Sequence changes in a minibinder against an archaeal acetate-CoA ligase subunit

The target is acetate-CoA ligase [ADP-forming] II subunit alpha: MNVAVIGASADRKKYGNKAVRAWIAAGHSVYPVNPKENEIEGIRCYKSISEIPVNVDVATLYLPPSAAVLALDQIAEKKVGLVYVNPGVESPELSAKGKTLKLRLINACSILAAGQDPEKL

The starting binder has 88 residues: PDAAFEALRAEISRRLAPYGDGTFADSVFGSAEILIRQRQRREGPRPLSRREVIAILRRGLAAIPQPTKKRREIHRAFSEVLDELERE

This is the structural model for those sequences.
Amino acid sequence: MNVAVIGASADRKKYGNKAVRAWIAAGHSVYPVNPKENEIEGIRCYKSISEIPVNVDVATLYLPPSAAVLALDQIAEKKVGLVYVNPGVESPELSAKGKTLKLRLINACSILAAGQDPEKL
Amino acid sequence: PDAAFEALRAEISRRLAPYGDGTFADSVFGSAEILIRQRQRREGPRPLSRREVIAILRRGLAAIPQPTKKRREIHRAFSEVLDELERE
Repeated sequence: MNVAVIGASADRKKYGNKAVRAWIAAGHSVYPVNPKENEIEGIRCYKSISEIPVNVDVATLYLPPSAAVLALDQIAEKKVGLVYVNPGVESPELSAKGKTLKLRLINACSILAAGQDPEKL
Repeated sequence: PDAAFEALRAEISRRLAPYGDGTFADSVFGSAEILIRQRQRREGPRPLSRREVIAILRRGLAAIPQPTKKRREIHRAFSEVLDELERE
């Protein structure tokens, strides 16, 4: 699958970096998104999900709640099939907007969804 | 949906109601559901025991980072509810 890690981090201790490494280890094509980074874990980093040149099957969010709410518009425009809302990203506003945009949001740790253990990354 | 999981989800949500809007607990439940589905793919569907569900919930909880005092407090509260339910 093509997986966008939105709010990816260059800091290997942060979950936004662990998620990039986890989804690569699970055998997926990973597209990190962070407007402040050009490259993460040796992979081109995009400024927004809109700039990813392929269809995105899965988006996983590592953003503050207010930024995540704003990001849903571009995620819906990209027609992403599934969005993981990682711990700390969730809000009632995010859930309500996801329903309005008819997005499939799952409140969960996406590192576990990739079959990986965040403590071992 | 697994009956033991849904029963524990409802009870945990009730005991944790004072700790906010429920979004933290939803993240633990969603993570546990992922782990349950992964187990079902490996081993086939079967009803889970209460003890098995509590163990899966602990794994879902352990995957959640604790960067702030508020997150550590909610995390501890969730863990304490699991300890109580395990003793009941």

The site comprises target loop residues P87, E90 and C109 and nearby helical residues, including Y15, L112, A113 and P118. Along binder helix 2, T23, I34 and L35 rest on target E90, A113 and L112, respectively, while S31 and Q38 hydrogen-bond to the target backbone. Binder A63 in helix 3 and loop residues D21, I64 and P65 add further contacts.

All structures and outcomes here come from computational prediction, not measurement. Each step makes substitutions in the parent, the best design so far. Residues belong to the binder unless assigned to the target.

Step 1 introduces L35K+A63V, and predicted binding deteriorates sharply. No reliable complex emerges. In the parent, both positions lie against target L112, so a charge beside this leucine, crowding by valine, or both may be responsible.

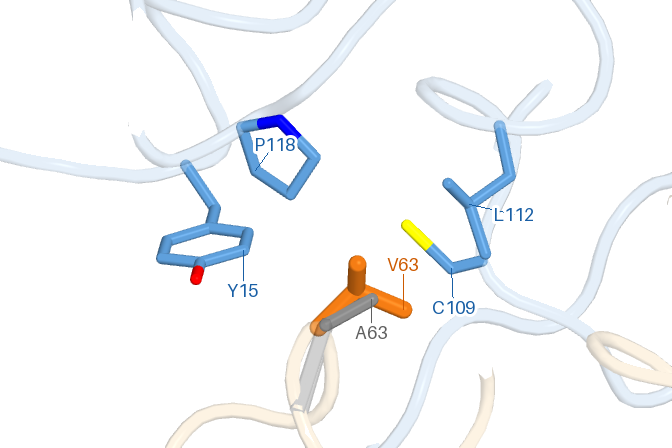
A63V is shown on the parent's pose, with the old side chain gray, the new one orange, and target Y15, C109, L112 and P118 blue. The close-ups each come from a single predicted structure, whose polar contacts are dashed; the text follows the consensus of the predictions, so the two can differ.

Step 2 evaluates T23S+R42S, which is predicted to bind about as strongly as the parent. Serine keeps the contact with target E90 without threonine's methyl group, and position 42 has no lasting target contact in either form. The parent is retained.

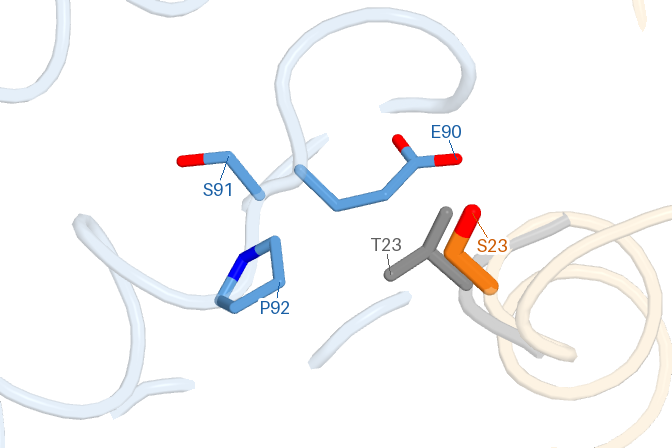
T23S is shown with target E90, S91 and P92.

For step 3, F24M+D26T, the prediction is a gain in affinity. T26 settles against target N107, which aspartate only grazed, while M24 gives up a marginal contact with target E90. P65 gains contact with target P87, and the A63 backbone loses its hydrogen bond to target Y15. Closer packing by neutral threonine may help, although neither substitution is tested alone. This design becomes the parent.

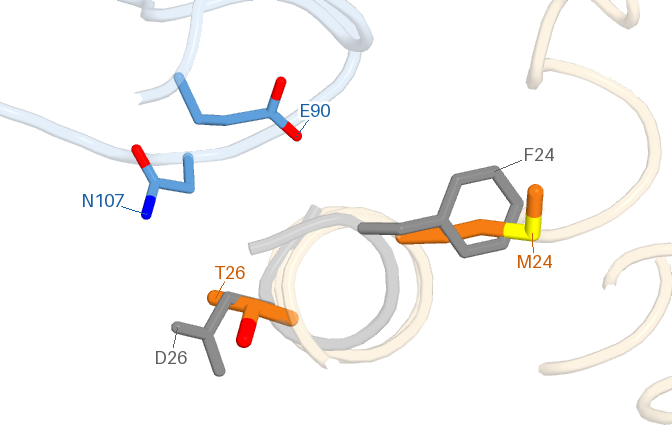
D26T and F24M are shown with target E90 and N107.

In step 4, the complex bearing T23S+I64V is modelled as tighter than the parent's. S23 adds a hydrogen bond to target E90, and the shorter V64 still rests on target P87. Serine brought neither that bond nor a gain in step 2, so the benefit may depend on V64 or the changed background. Both substitutions are carried forward.

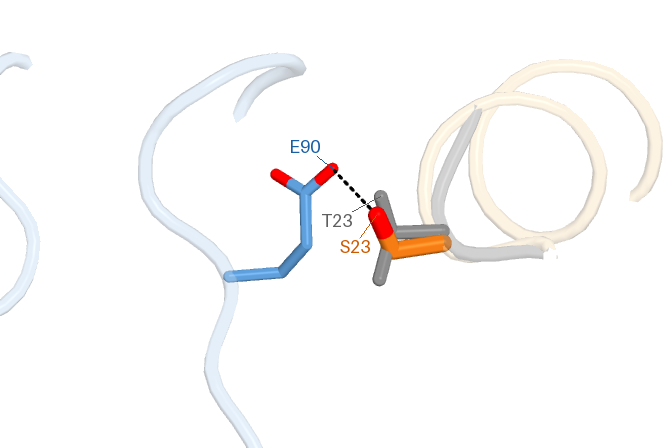
T23S is shown with target E90.

Under S31P+R59H+G60R, step 5, predicted binding is severely impaired, with no dependable placement of the binder. Proline removes the hydroxyl that can bond to the backbone of target C109 and may distort helix 2. Positions 59 and 60 previously just brushed target L112, where arginine may fit poorly in place of glycine.

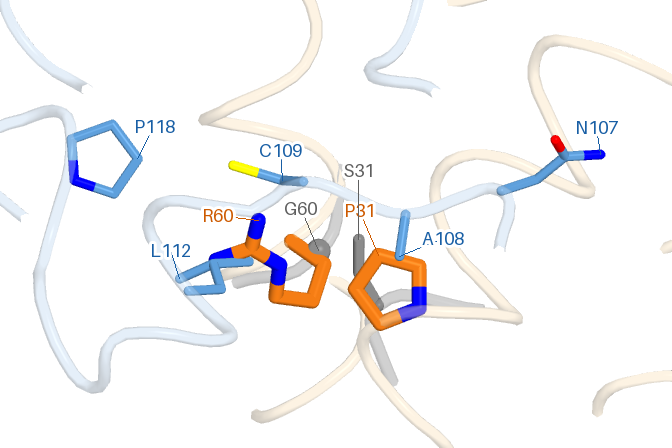
S31P and G60R are shown on the parent's pose with target N107, A108, C109, L112 and P118.

Step 6 introduces R59L+R71Y, and predicted binding deteriorates. R71, in helix 4, forms a salt bridge with target E90, whereas tyrosine contacts target G88 and bonds to its backbone. The S23 hydrogen bond also disappears, while position 59 stays peripheral. Depriving the target carboxylate of its positive partner is a plausible cause.

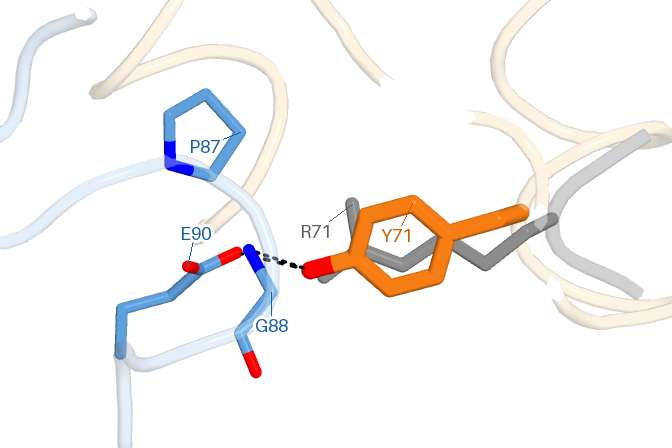
R71Y is shown with target P87, G88 and E90.

Step 7 evaluates L35M+V64I, which is expected to bind about as well as the parent. Both positions keep their nonpolar contacts, with target L112 and P87 respectively. The hydrogen bonds from S23 to target E90 and from Q38 to target L112 lapse, suggesting that neither is essential. The parent is unchanged.

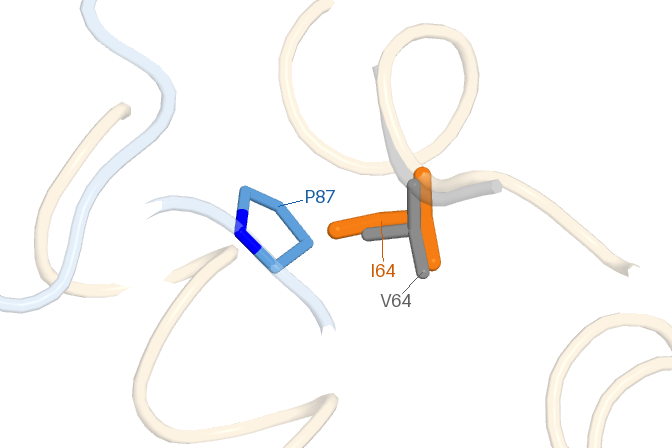
V64I is shown with target P87.

For step 8, A62H+P65L, the prediction is a large loss in affinity. H62 gains a hydrogen bond to target E119, and L65 keeps proline's partners, target Y15 and P87, adding a backbone bond to the latter. Only the S23 bond is lost, so the contacts do not explain the result. The loop may need proline's rigidity.

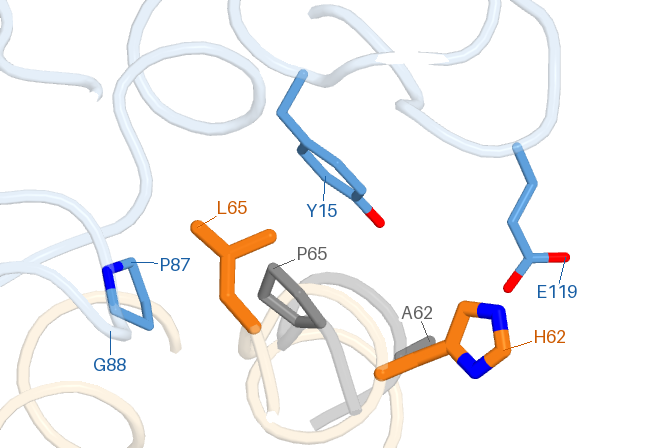
P65L and A62H are shown with target Y15, P87, G88 and E119.

In step 9, the complex bearing S27L+L35W+P65Y is modelled as far looser than the parent's. The binder docks differently: position 27 moves from target P87 to I106, position 35 leaves target L112 for a patch including W23 and Y84, and position 65 leaves target Y15 and bonds to target V85 and E90. The larger side chains probably cannot all fit the original arrangement.

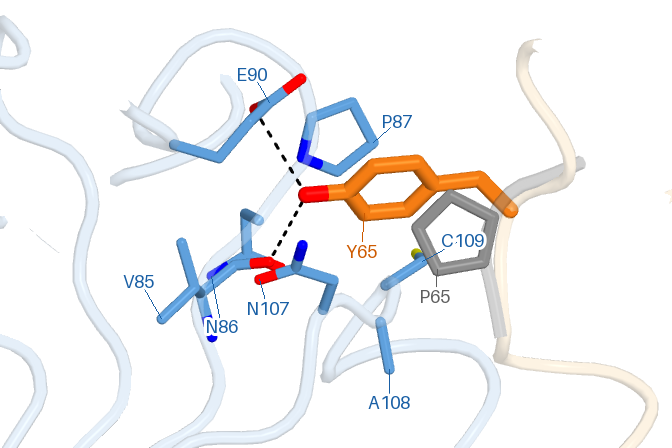
P65Y is shown with target V85, P87, E90 and N107, with the parent laid onto the variant's pose.

Under I34L+L35F+A63V, step 10, computed binding is greatly impaired. L34 reaches more of the target and F35 stays on target L112, but position 63 exchanges target C109 and L112 for P118. Although D21 gains target P92, P65 leaves target Y15, and S23 and Q38 lose hydrogen bonds. Extra bulk may pry the surfaces apart. A63V, shared with step 1, is a suspect but is not isolated.

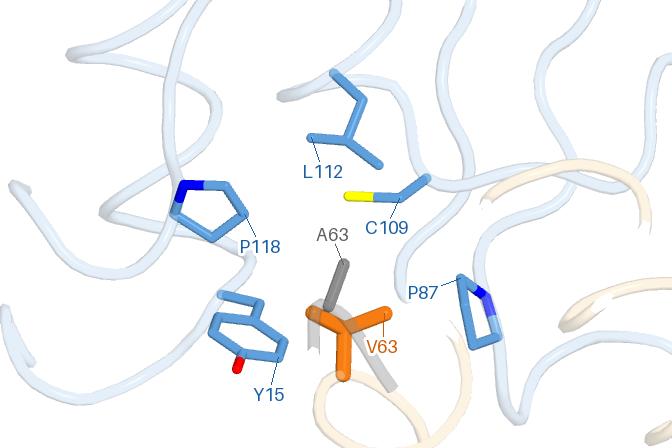
A63V is shown with target Y15, P87, C109, L112 and P118.

Step 11 introduces S23D+S31H+G60D, and predicted binding falls steeply, leaving no well-defined complex. D23 would put a negative charge beside target E90, H31 a ring where serine meets the target backbone, and D60 a charge near target L112. Any of these could contribute.

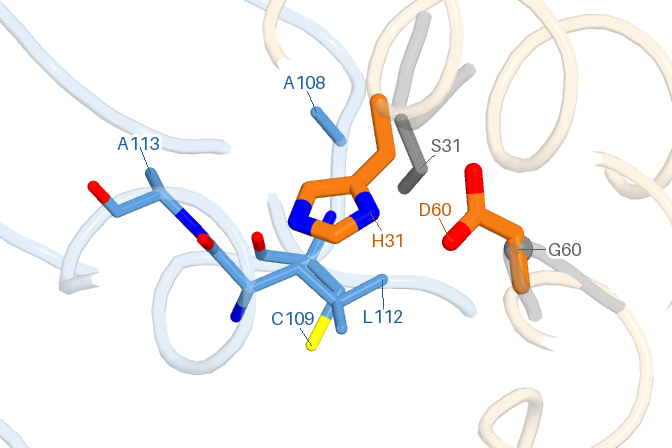
S31H and G60D are shown on the parent's pose with target A108, C109, L112 and A113.

Step 12 evaluates S31Y+P65M, which is predicted to bind far more weakly than the parent. Its placement is uncertain. Tyrosine has a hydroxyl but probably cannot reproduce serine's close approach to target C109, and methionine may loosen the loop over target Y15 and P87.

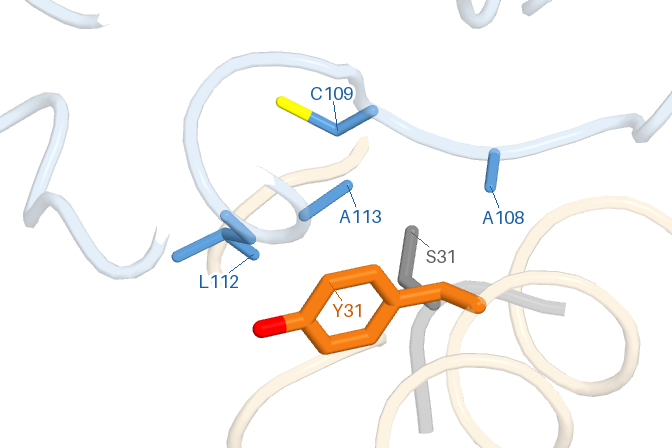
S31Y is shown with target A108, C109, L112 and A113.

For step 13, S31D+L35V, the prediction is a large drop in affinity, without a credible docking arrangement. Aspartate is fairly small, but its charged side chain cannot donate a hydrogen bond and is costly to bury near target C109. Valine may also fall short of target L112 and suits a helix less well than leucine.

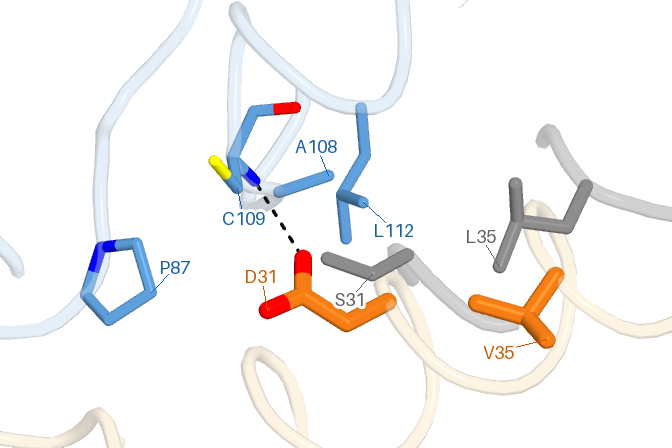
S31D and L35V are shown with target P87, A108, C109 and L112.

In step 14, the complex bearing S31Q+I34V+P65K is expected to be much looser, and its geometry is unresolved. Glutamine may be too long to replace serine at target C109. Valine offers less surface to target A113, and lysine puts a flexible, charged chain where proline met target Y15 and P87.

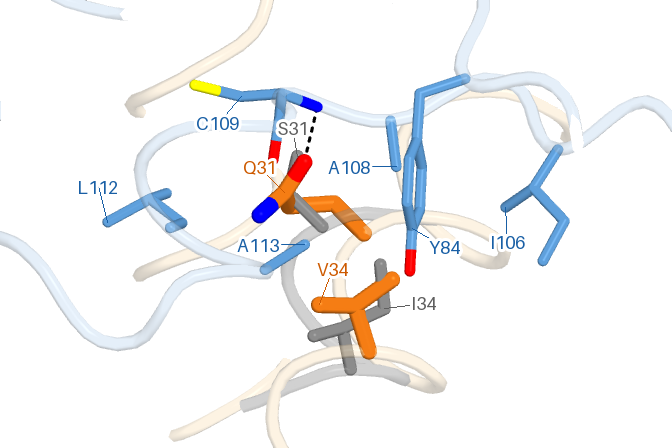
I34V and S31Q are shown with target Y84, I106, A108, C109, L112 and A113.

Under S13N+A63G, step 15, predicted binding is preserved. Glycine only skims target C109 and L112, where alanine sat closely, but A62 gains contact with target E119, perhaps compensating. Position 13 has no persistent target contact. Position 63 seems to tolerate shrinking, although the variant is not adopted.

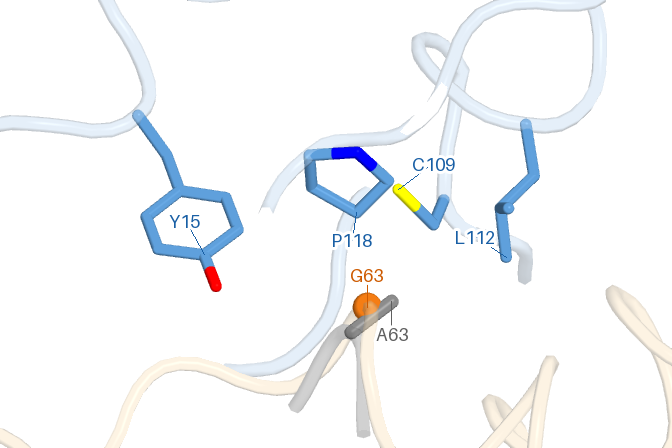
A63G is shown with target Y15, C109, L112 and P118.

Step 16 introduces G30Y+R71L, and predicted binding deteriorates drastically, with no trustworthy pose. G30 lies just off target N107 and A108, where a ring may clash. Leucine cannot keep the salt bridge to target E90, a loss shared with step 6.

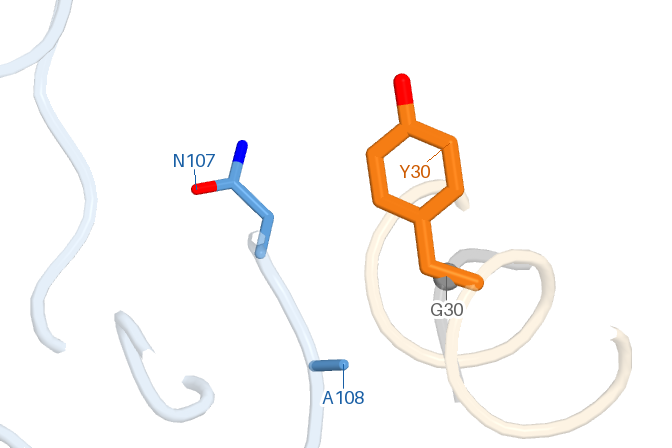
G30Y is shown with target N107 and A108.

Step 17 evaluates S13N+G22P+R41A, which is predicted to bind more strongly than the parent. None of these positions holds a target contact before or after, so the contacts offer no explanation. Proline at the start of helix 2 or alanine within it might stabilize the fold. All three substitutions are kept.

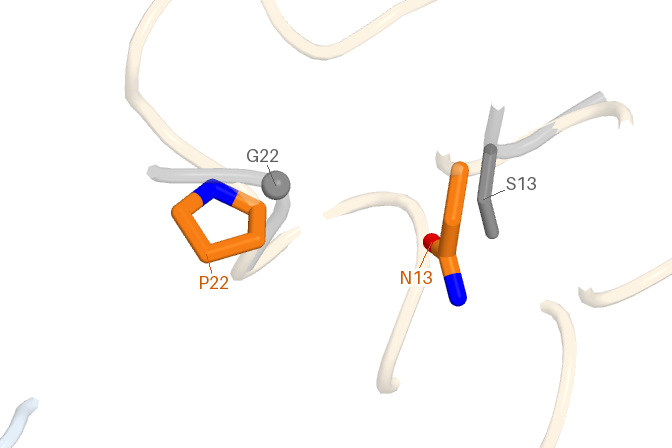
S13N and G22P are shown, with no target residue near enough to draw.

For step 18, Q38M+A63G+V64S, the prediction is a large loss in affinity. Methionine forfeits glutamine's hydrogen bonds to the backbone of target L112 and A113, G63 makes only glancing contacts, and S64 sets a polar group against target P87. P67 gains contact with target G88. Since A63G was tolerated in step 15, the other substitutions or the combination are likelier causes.

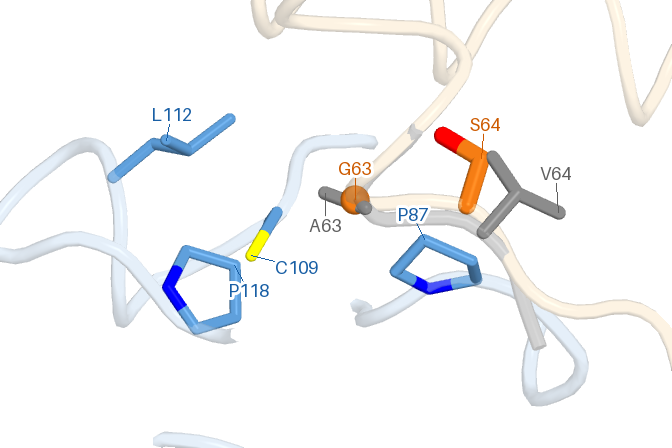
A63G and V64S are shown with target P87, C109, L112 and P118.

The best design comes from step 17 and carries S13N+G22P+T23S+F24M+D26T+R41A+I64V. It has a confidently modelled interface and is predicted to bind far better than the starting binder.

Its sequence is: PDAAFEALRAEINRRLAPYGDPSMATSVFGSAEILIRQRQAREGPRPLSRREVIAILRRGLAAVPQPTKKRREIHRAFSEVLDELERE

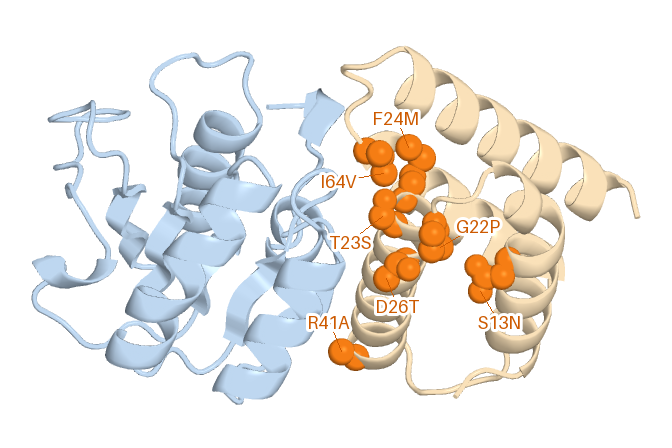
The final complex is shown with the target pale blue, the binder pale orange, and side chains that differ from the start as orange spheres.

The predictions favor a binder that approaches this target closely with compact side chains, although grouped substitutions make each assignment an inference. On helix 2, they favor serine at 31 and glutamine at 38 to hydrogen-bond with the target backbone at C109, L112 and A113. Between them belong medium aliphatic residues: isoleucine at 34 and leucine or methionine at 35. Alanine or glycine at 63, valine or isoleucine at 64, and proline at 65 suit the patch formed by target Y15, P87, C109 and L112. Threonine at 26 fits target N107, while target E90 is best served by small hydroxyl-bearing residues at 23 and 27 and arginine at 71.

The predictions disfavor every variant that replaces S31, P65 or R71. They also argue against added bulk at 27, 30 or 63, charged or aromatic residues at 35, and an acidic group beside target E90.